# Designing a minibinder against LL-diaminopimelate aminotransferase

The binder covers a mixed surface on bacterial LL-diaminopimelate aminotransferase: an exposed strand edge, a hydrophobic patch beside it, and a helix rich in charged side chains.

Target sequence: MPQDYFDKVLKEYDERKTVLVEGLRSIDGVICSEPEGAFYVIAQLPVDDAEDFAKWLLTDFQDDGETVMIAPAAGFYSTPGMGQSQVRIAYVLKKESLERCVKLLKKALEQYKDRMCIIN

Starting binder, 72 residues: PDEVEEVLAGLSPEERRVARIFMRAILRRRGLEDGDDPPEDALVIVPVSYRERMREAAAVFRAEVERRLRAQ

Co-folded model of the target and the binder:
């Protein structure tokens, strides 16, 4: 396979990663780890429970007739509460779709924040 | 047991894929399904026309999670 083909493929995935990571980091209160080449990132969201947020996205949120499904990070450990506000986000979509997803998440987090009780 | 599969069968193929990704993530968070290596849980743009069916599926799924927690 030509070397320039490999370079193009790596550049495409690098662009997708950059769009997702920079987009997530631009959202207030979101903390996004550096990806380690595994096709996904872990992000901590400014929500009490990522599962509740992910459910709300599917049931209540919309922007122009669309919402987004995200996966809460698995609490695979025996320790309760680990990863409670974390989600796992794959960057296997093309760049334009990732940009739309980031826009949806930003709007959703702004609206969701208004609904949360802020006693802590 | 059959109620979860009955609800999934009533969804379109794309709706069913979304529901399964969400269901598996919840099961893993509750320790009810062994962590597998990631088939990538994709970020998925979802039309709101899925909403009512997703609400119904979530109710059935929540009942199944509760049942499994009691059985442990």
């Amino acid at each position: 396979m030509p070397q320039d083909y490999f370079d193009k493929v790596l550049k495409e995935y690098d662009e997708r990663k950059t769009v997702l990571v920079e987009g997530l980091r631009s959202i207030d209160g979101v903390i996004c780890s550096e990806p380690e080449g595994a096709f996904y990132v872990i992000a901590q969201l400014p929500v009490d429970d990522a599962e509740d947020f992910a459910k709300w996205l599917l049931t209540d949120f919309q922007d122009d007739g669309e919402t987004v499904m995200i996966a809460p990070a698995a609490g695979f450990y025996s320790t309760p509460g680990m990863g409670q506000s974390q989600v796992r986000i794959a960057y296997v979509l093309k760049k334009e779709s990732l940009e739309r997803c980031v826009k949806l998440l930003k709007k959703a987090l702004e609206q969701y924040k208004d609904r949360m009780c802020i006693i802590n | 047991p059959d109620e979860v599969e009955e609800v999934l069968a009533g969804l379109s193929p794309e709706e069913r894929r979304v529901a399964r990704i969400f269901m598996r993530a919840i099961l893993r968070r509750r320790g009810l399904e062994d962590g597998d290596d990631p088939p990538e849980d994709a970020l998925v743009i979802v039309p709101v026309s899925y909403r009512e069916r997703m609400r119904e599926a979530a109710a059935v799924f929540r009942a199944e999670v509760e049942r499994r927690l009691r059985a442990q």

In the starting design, a short binder strand pairs with the target's backbone at Thr67 and Met69. The binder's second helix lies across target Met69 and Leu58 and reaches the acidic Asp49 and Glu51, while its third helix meets target Thr59 and Asp60.

All structures here are computed, and outcomes reflect predicted interface scores rather than measured affinities. Each variant is compared with its parent, the best design so far. Mutations always refer to the binder.

## Asp41Pro + Leu43Phe + Glu66Arg

This variant comes out ahead in the prediction and becomes the parent. In the loop before the binder strand, Asp41 forms a salt bridge with target Arg88, whereas Pro41 rests against target Tyr40, Arg88 and Ala90. Phe43 keeps the leucine's contacts with target Val68, Ile70, Ile89 and Cys101 and also reaches Leu20, Val102 and Leu105. Binder position 66 makes no lasting contact either way. Fuller filling of the hydrophobic patch is a plausible explanation, although no mutation is tested alone.

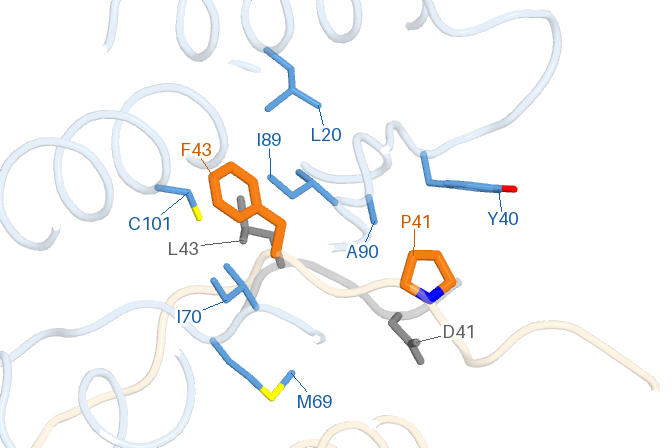
Leu43Phe and Asp41Pro near target Leu20, Tyr40, Ile70 and Ile89, with old side chains gray, new ones orange and target residues blue. Each close-up shows one of several predicted models, with close polar atoms joined by dashes; the discussion ignores those that don't recur across predictions.

## Ala25Ser + Val44Met + Arg51Ser

The result is a large predicted loss, and the model cannot place the binder reliably. In the parent, Ala25 touches target Ala71, Val44 lies against target Met69, and Arg51 hydrogen-bonds to the target backbone from Leu57 to Phe61. Serine is probably too short to replace that arginine, but the other mutations may also contribute.

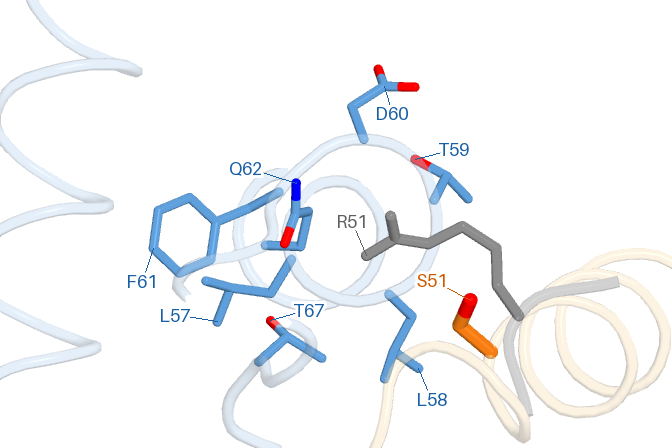
Arg51Ser beside target Leu57 through Gln62.

## Val46Phe

Phenylalanine here is inferior by the score, and the binding pose becomes uncertain. The parent's Val46 sits in the binder strand, pairing with the backbone of target Thr67 and touching that residue. A compact, β-branched side chain suits a strand, and the ring may need more room than this site offers.

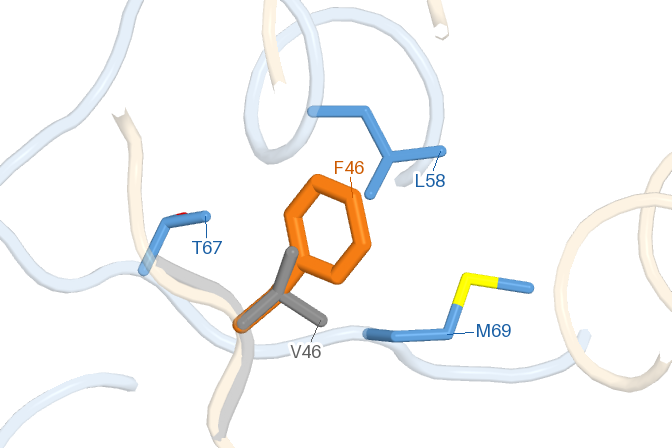
Val46Phe near target Leu58, Thr67 and Met69.

## Phe22Met

The prediction is essentially unchanged, so the parent stays. Phe22, on the second helix, covers target Ala54, Lys55 and Leu58, while methionine only grazes Leu58. Binder Ile26 and Arg30 also lose target Glu51, and binder Arg29 loses target Asp49. The contacts do not explain why so much can go at no clear cost.

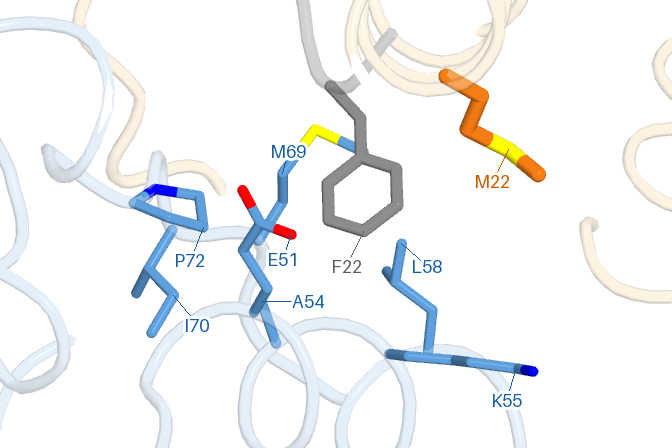
Phe22Met near target Ala54, Lys55 and Leu58.

## Ala25Thr + Pro47Asn + Arg51Ala

This combination falls far behind in the prediction, with no dependable pose. Threonine adds bulk where Ala25 meets target Ala71, and asparagine replaces a proline that only brushes target Gly65. Alanine cannot make the side-chain hydrogen bonds that Arg51 offers the target backbone. That is a likely cost, though it is not isolated.

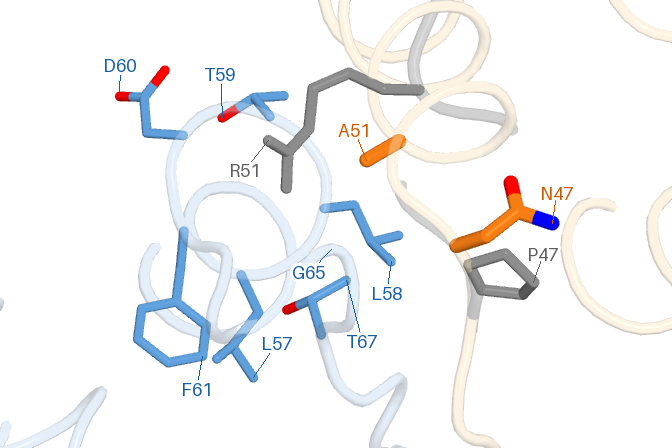
Arg51Ala and Pro47Asn near target Leu57 through Phe61 and Gly65.

## Ile21Leu + Asp37Val + Pro41Val + Arg55Gln

By the score this variant is far inferior, and its placement is unresolved. In the parent, Ile21 touches target Met69, Asp37 has no stable partner, and Pro41 sits against target Tyr40, Arg88 and Ala90. Arg55 hydrogen-bonds to the backbone of target Thr59 and forms a salt bridge with Asp60. Losing that charge or the proline's rigidity could each matter.

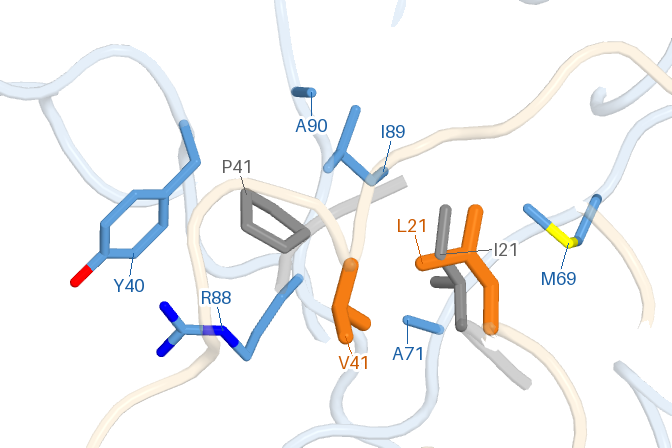
Pro41Val and Ile21Leu, laid onto the parent's pose, near target Tyr40, Met69, Arg88 and Ala90.

## Phe22Val + Val44Glu + Ile45Gln + Arg51Ala

A large predicted loss follows, and no trustworthy complex emerges. Two hydrophobic residues of the binder strand turn polar: Val44, beside target Met69, and Ile45, which contacts target Glu66, Arg100, Cys101 and Leu104. Burying polar groups without partners is generally costly. Positions 22 and 51 also lose their large side chains, so the cause remains open.

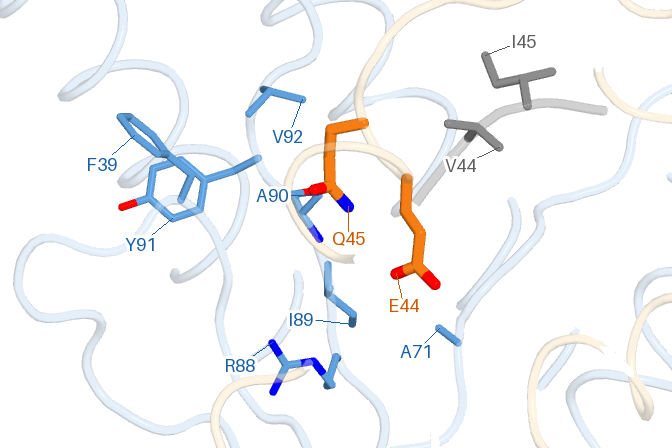
Ile45Gln and Val44Glu, laid onto the parent's pose, with target Ala71 and Arg88 through Val92.

## Val44Phe

This single mutation gives a large predicted gain and is carried forward. Like valine, Phe44 pairs with the backbone of target Met69 and lies against that residue. Around it, binder Val18 shifts from target Met69 to Leu58, and binder Val46 gains Met69. Binder Ile45 loses target Leu104, and Arg51 loses its bond to target Leu57.

Aromatic rings interact well with methionine, so the broader side chain may cover Met69 better and settle its neighbors. This is an inference, since position 44 itself gains no new partner.

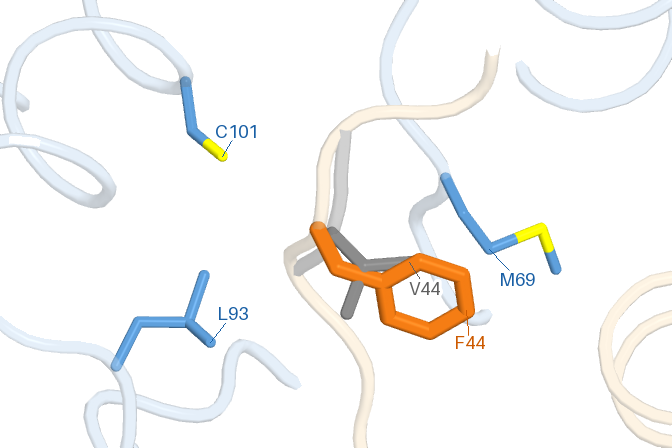
Val44Phe with target Met69, Leu93 and Cys101.

## Val46Met

Methionine is far inferior by the score. It keeps the pairing with target Thr67 but lacks valine's contacts with target Leu58 and Met69. Binder Ile45 regains target Leu104, yet Val18 loses target Leu58, Ile21 loses target Met69, and Ala42 loses its backbone bond to target Ala90. Both larger residues tried at position 46 fare worse, which suggests a tight space that valine already fits.

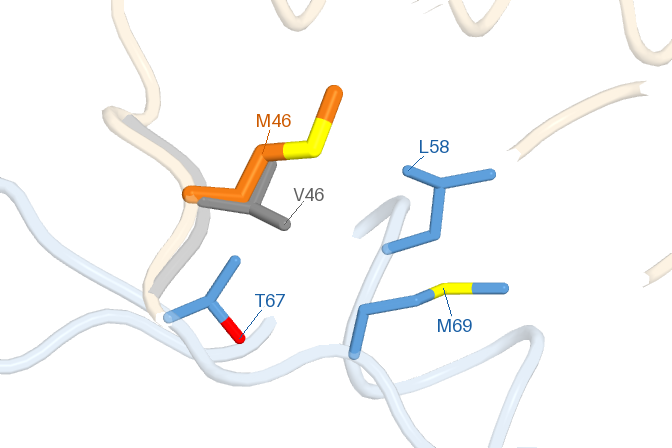
Val46Met among target Leu58, Thr67 and Met69.

## Val18Tyr

The prediction puts this variant far behind and gives it no clear pose. In the parent, Val18 on the second helix touches target Leu58. Tyrosine probably crowds this nonpolar junction, and its hydroxyl may find no partner there.

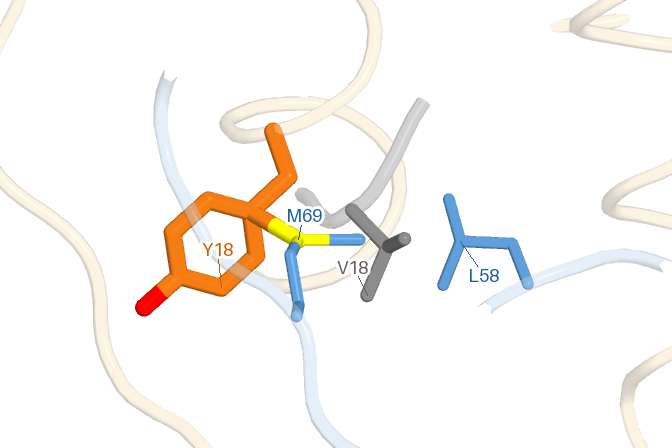
Val18Tyr beside target Leu58 and Met69.

## Arg29His

Histidine brings a large predicted loss. Arg29, also on the second helix, forms salt bridges with target Asp49 and Glu51 and touches Ala74. His29 instead lies against target Pro72 and Ala73, hydrogen-bonding to the latter's backbone. Binder Phe22 gains target Met69 and Pro41 gains target Val92, while Val18 loses target Leu58. The new contacts apparently cannot replace a long, positive side chain at this acidic patch.

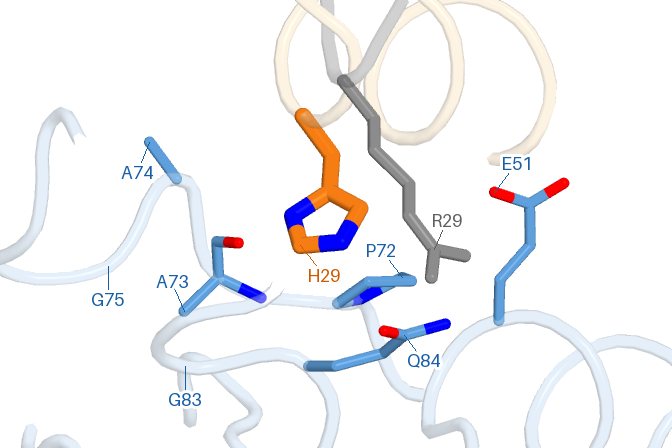
Arg29His near target Glu51, Pro72, Ala73 and Ala74.

## Pro38Ala + Phe43Ile + Phe44Asn

This variant comes out far behind, and the model finds no convincing arrangement. Pro38 has no lasting target contact, but Phe43 fills the patch around target Val68, Ile70 and Ile89, and Phe44 covers target Met69. Shrinking one ring and replacing the other with a polar amide probably strips much of the nonpolar interface, though the effects cannot be separated.

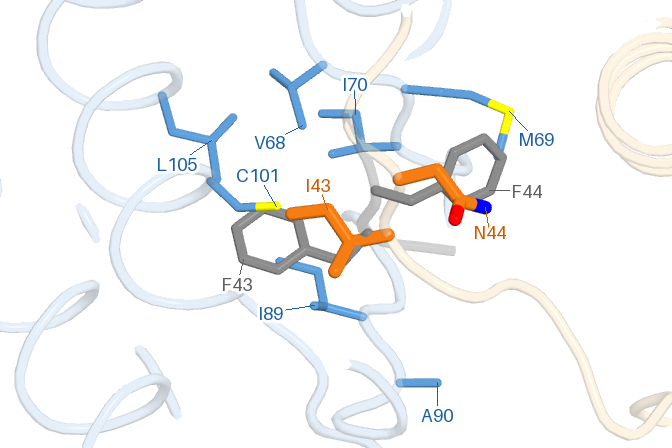
Phe43Ile and Phe44Asn near target Val68, Met69, Ile70 and Ile89.

## Glu40Asp

The shorter acid is inferior by the score. Glu40, in the binder loop, makes only glancing contact with target Arg88, and Asp40 is just as marginal against target Ala71. Such faint contacts do not explain the result.

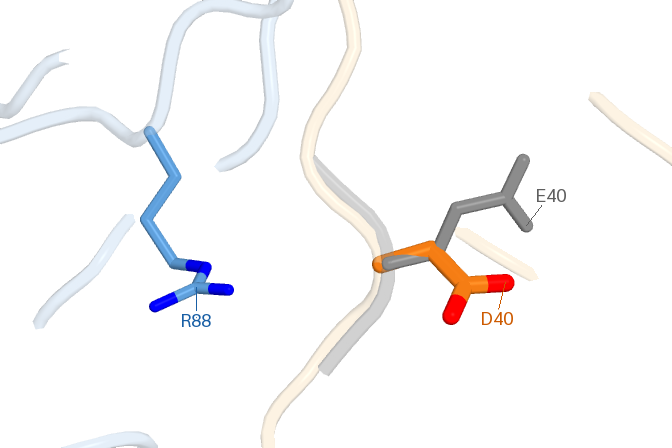
Glu40Asp beside target Arg88.

## Arg51Gln

Glutamine is superior by the score and gives the new parent. On the third helix, Arg51 hydrogen-bonds to the backbone of target Thr59, Asp60 and Phe61. Gln51 bonds to the backbone of target Leu57 and Phe61, keeps touching Thr59 and Asp60, and exchanges a contact with Gln62 for one with Leu58. Binder Arg62 also gains contact with target Lys55.

Positive charge therefore seems unnecessary at position 51. An amide can both donate and accept hydrogen bonds, and glutamine has reach that serine and alanine lack.

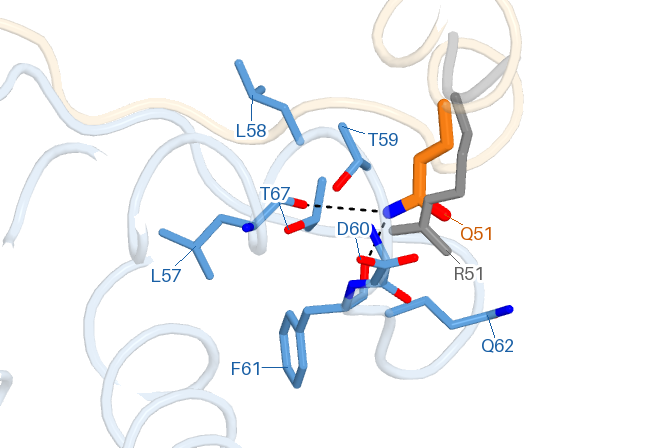
Arg51Gln against target Leu57 through Gln62.

## Val18Ala + Ile26Val + Val48Ala + Arg62Glu

Together these mutations yield a predicted gain, and all are kept. Ala18 touches target Met69 as well as Leu58, consistent with limited room there. Val26 retains the contact with target Glu51. Ala48 keeps the backbone bond to target Gly65 and still touches Gln62.

Arg62 forms salt bridges with target Glu51 and Asp52 but lies against the like-charged Lys55, whereas Glu62 pairs with that lysine. Nearby, binder Met54 gains target Thr59, and the bond from Gln51 moves from target Leu57 to Leu58. Closer fit and better charge matching are both possible reasons, and no single mutation can take the credit.

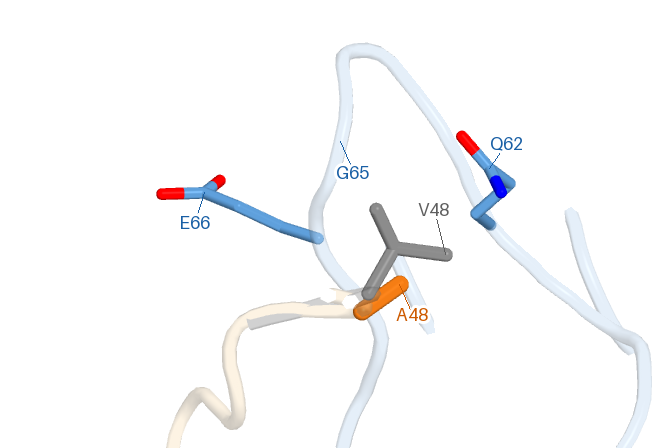
Val48Ala near target Gln62, Gly65 and Glu66.

## Met54Asp

Aspartate is far inferior by the score, leaving the pose undetermined. Met54 reaches from the third helix to target Leu58 and Thr59. A short, charged side chain probably loses that packing and is costly to bury beside a leucine.

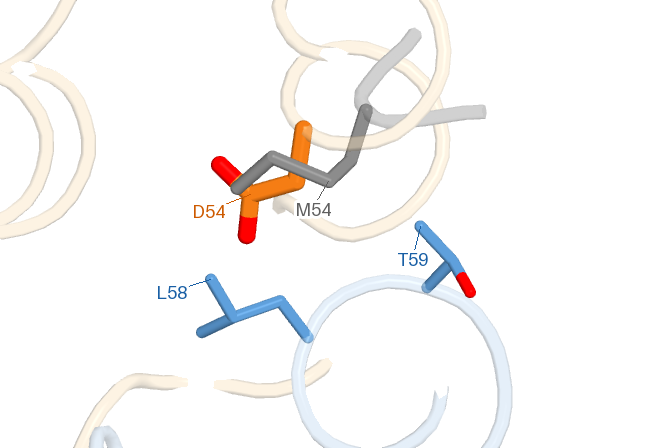
Met54Asp beside target Leu58 and Thr59.

## Glu6Arg + Pro41Asp + Phe44Leu + Arg53Ser

This set comes out behind in the prediction. Positions 6 and 53 have no stable target contact before or after. Asp41 gives up the proline's contacts with target Tyr40 and Arg88 without restoring the original salt bridge. Leu44 keeps target Met69 and adds Leu93, but binder Ala18 loses target Leu58 and Met69. Gains by binder Ala25 and Arg29 around target Ala71, Pro72 and Gln84 apparently do not compensate. The result fits a preference for Pro41 and Phe44 without isolating either.

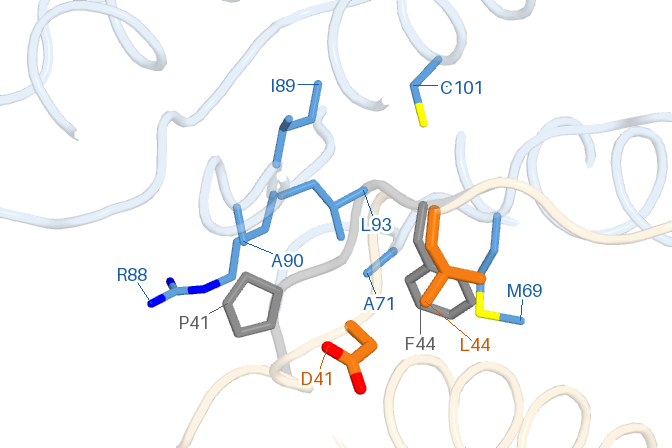
Phe44Leu and Pro41Asp near target Met69, Arg88 and Leu93.

## Arg29Lys + Phe44Val + Gln51Phe

The predicted loss is large, and the binder has no reliable placement. Lysine keeps the charge facing target Asp49 and Glu51, but with a different reach and geometry. Valine reverses the earlier favorable mutation over target Met69. Phenylalanine cannot reproduce the hydrogen bonds from Gln51 to target Leu58, Phe61 and Gln62. Any of these could contribute.

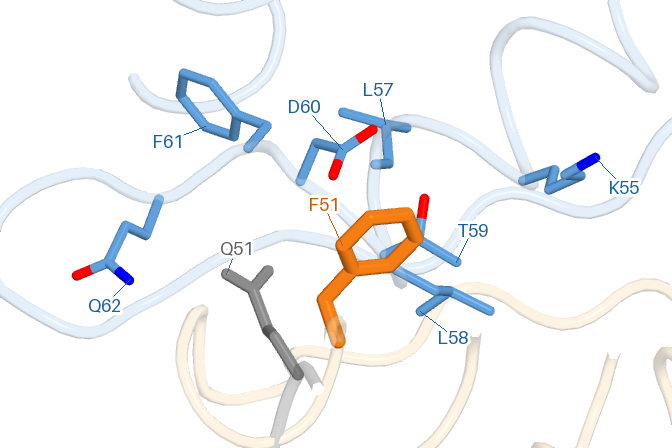
Gln51Phe, laid onto the parent's pose, near target Leu58, Thr59, Phe61 and Gln62.

## The resulting design

The best design carries Val18Ala + Ile26Val + Asp41Pro + Leu43Phe + Val44Phe + Val48Ala + Arg51Gln + Arg62Glu + Glu66Arg. It is far superior to the start by the score, and its interface is predicted with confidence.

Final sequence: PDEVEEVLAGLSPEERRAARIFMRAVLRRRGLEDGDDPPEPAFFIVPASYQERMREAAAVFEAEVRRRLRAQ

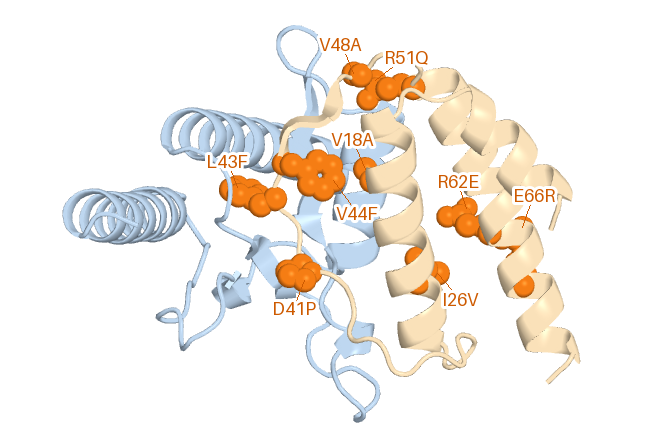
The final complex, with the target pale blue, the binder pale orange and side chains that differ from the start as orange spheres.

## What this target wants from a binder

The predictions favor a binder strand paired with target Thr67 and Met69, with phenylalanine at binder position 44 and compact valine at 46. Phe43 in the hydrophobic patch and Pro41 against target Tyr40 and Arg88 also appear suitable, although their support comes from combined mutations.

On the binder's helices, the predictions favor a small residue at 18 and a nonpolar one at 54, both beside target Leu58. They prefer arginine at 29 for target Asp49 and Glu51, and glutamine at 51 for the target backbone around Leu58 to Phe61. Binder Arg55 and Glu62 complement target Asp60 and Lys55, though neither is tested alone, and position 22 tolerates methionine.

The clearest things to avoid, according to the predictions, are bulk at binder positions 18 and 46, histidine at 29, and aspartate at 40 or 54. Polar residues at 44, and very short or aromatic ones at 51, appear only in losing combinations and deserve caution.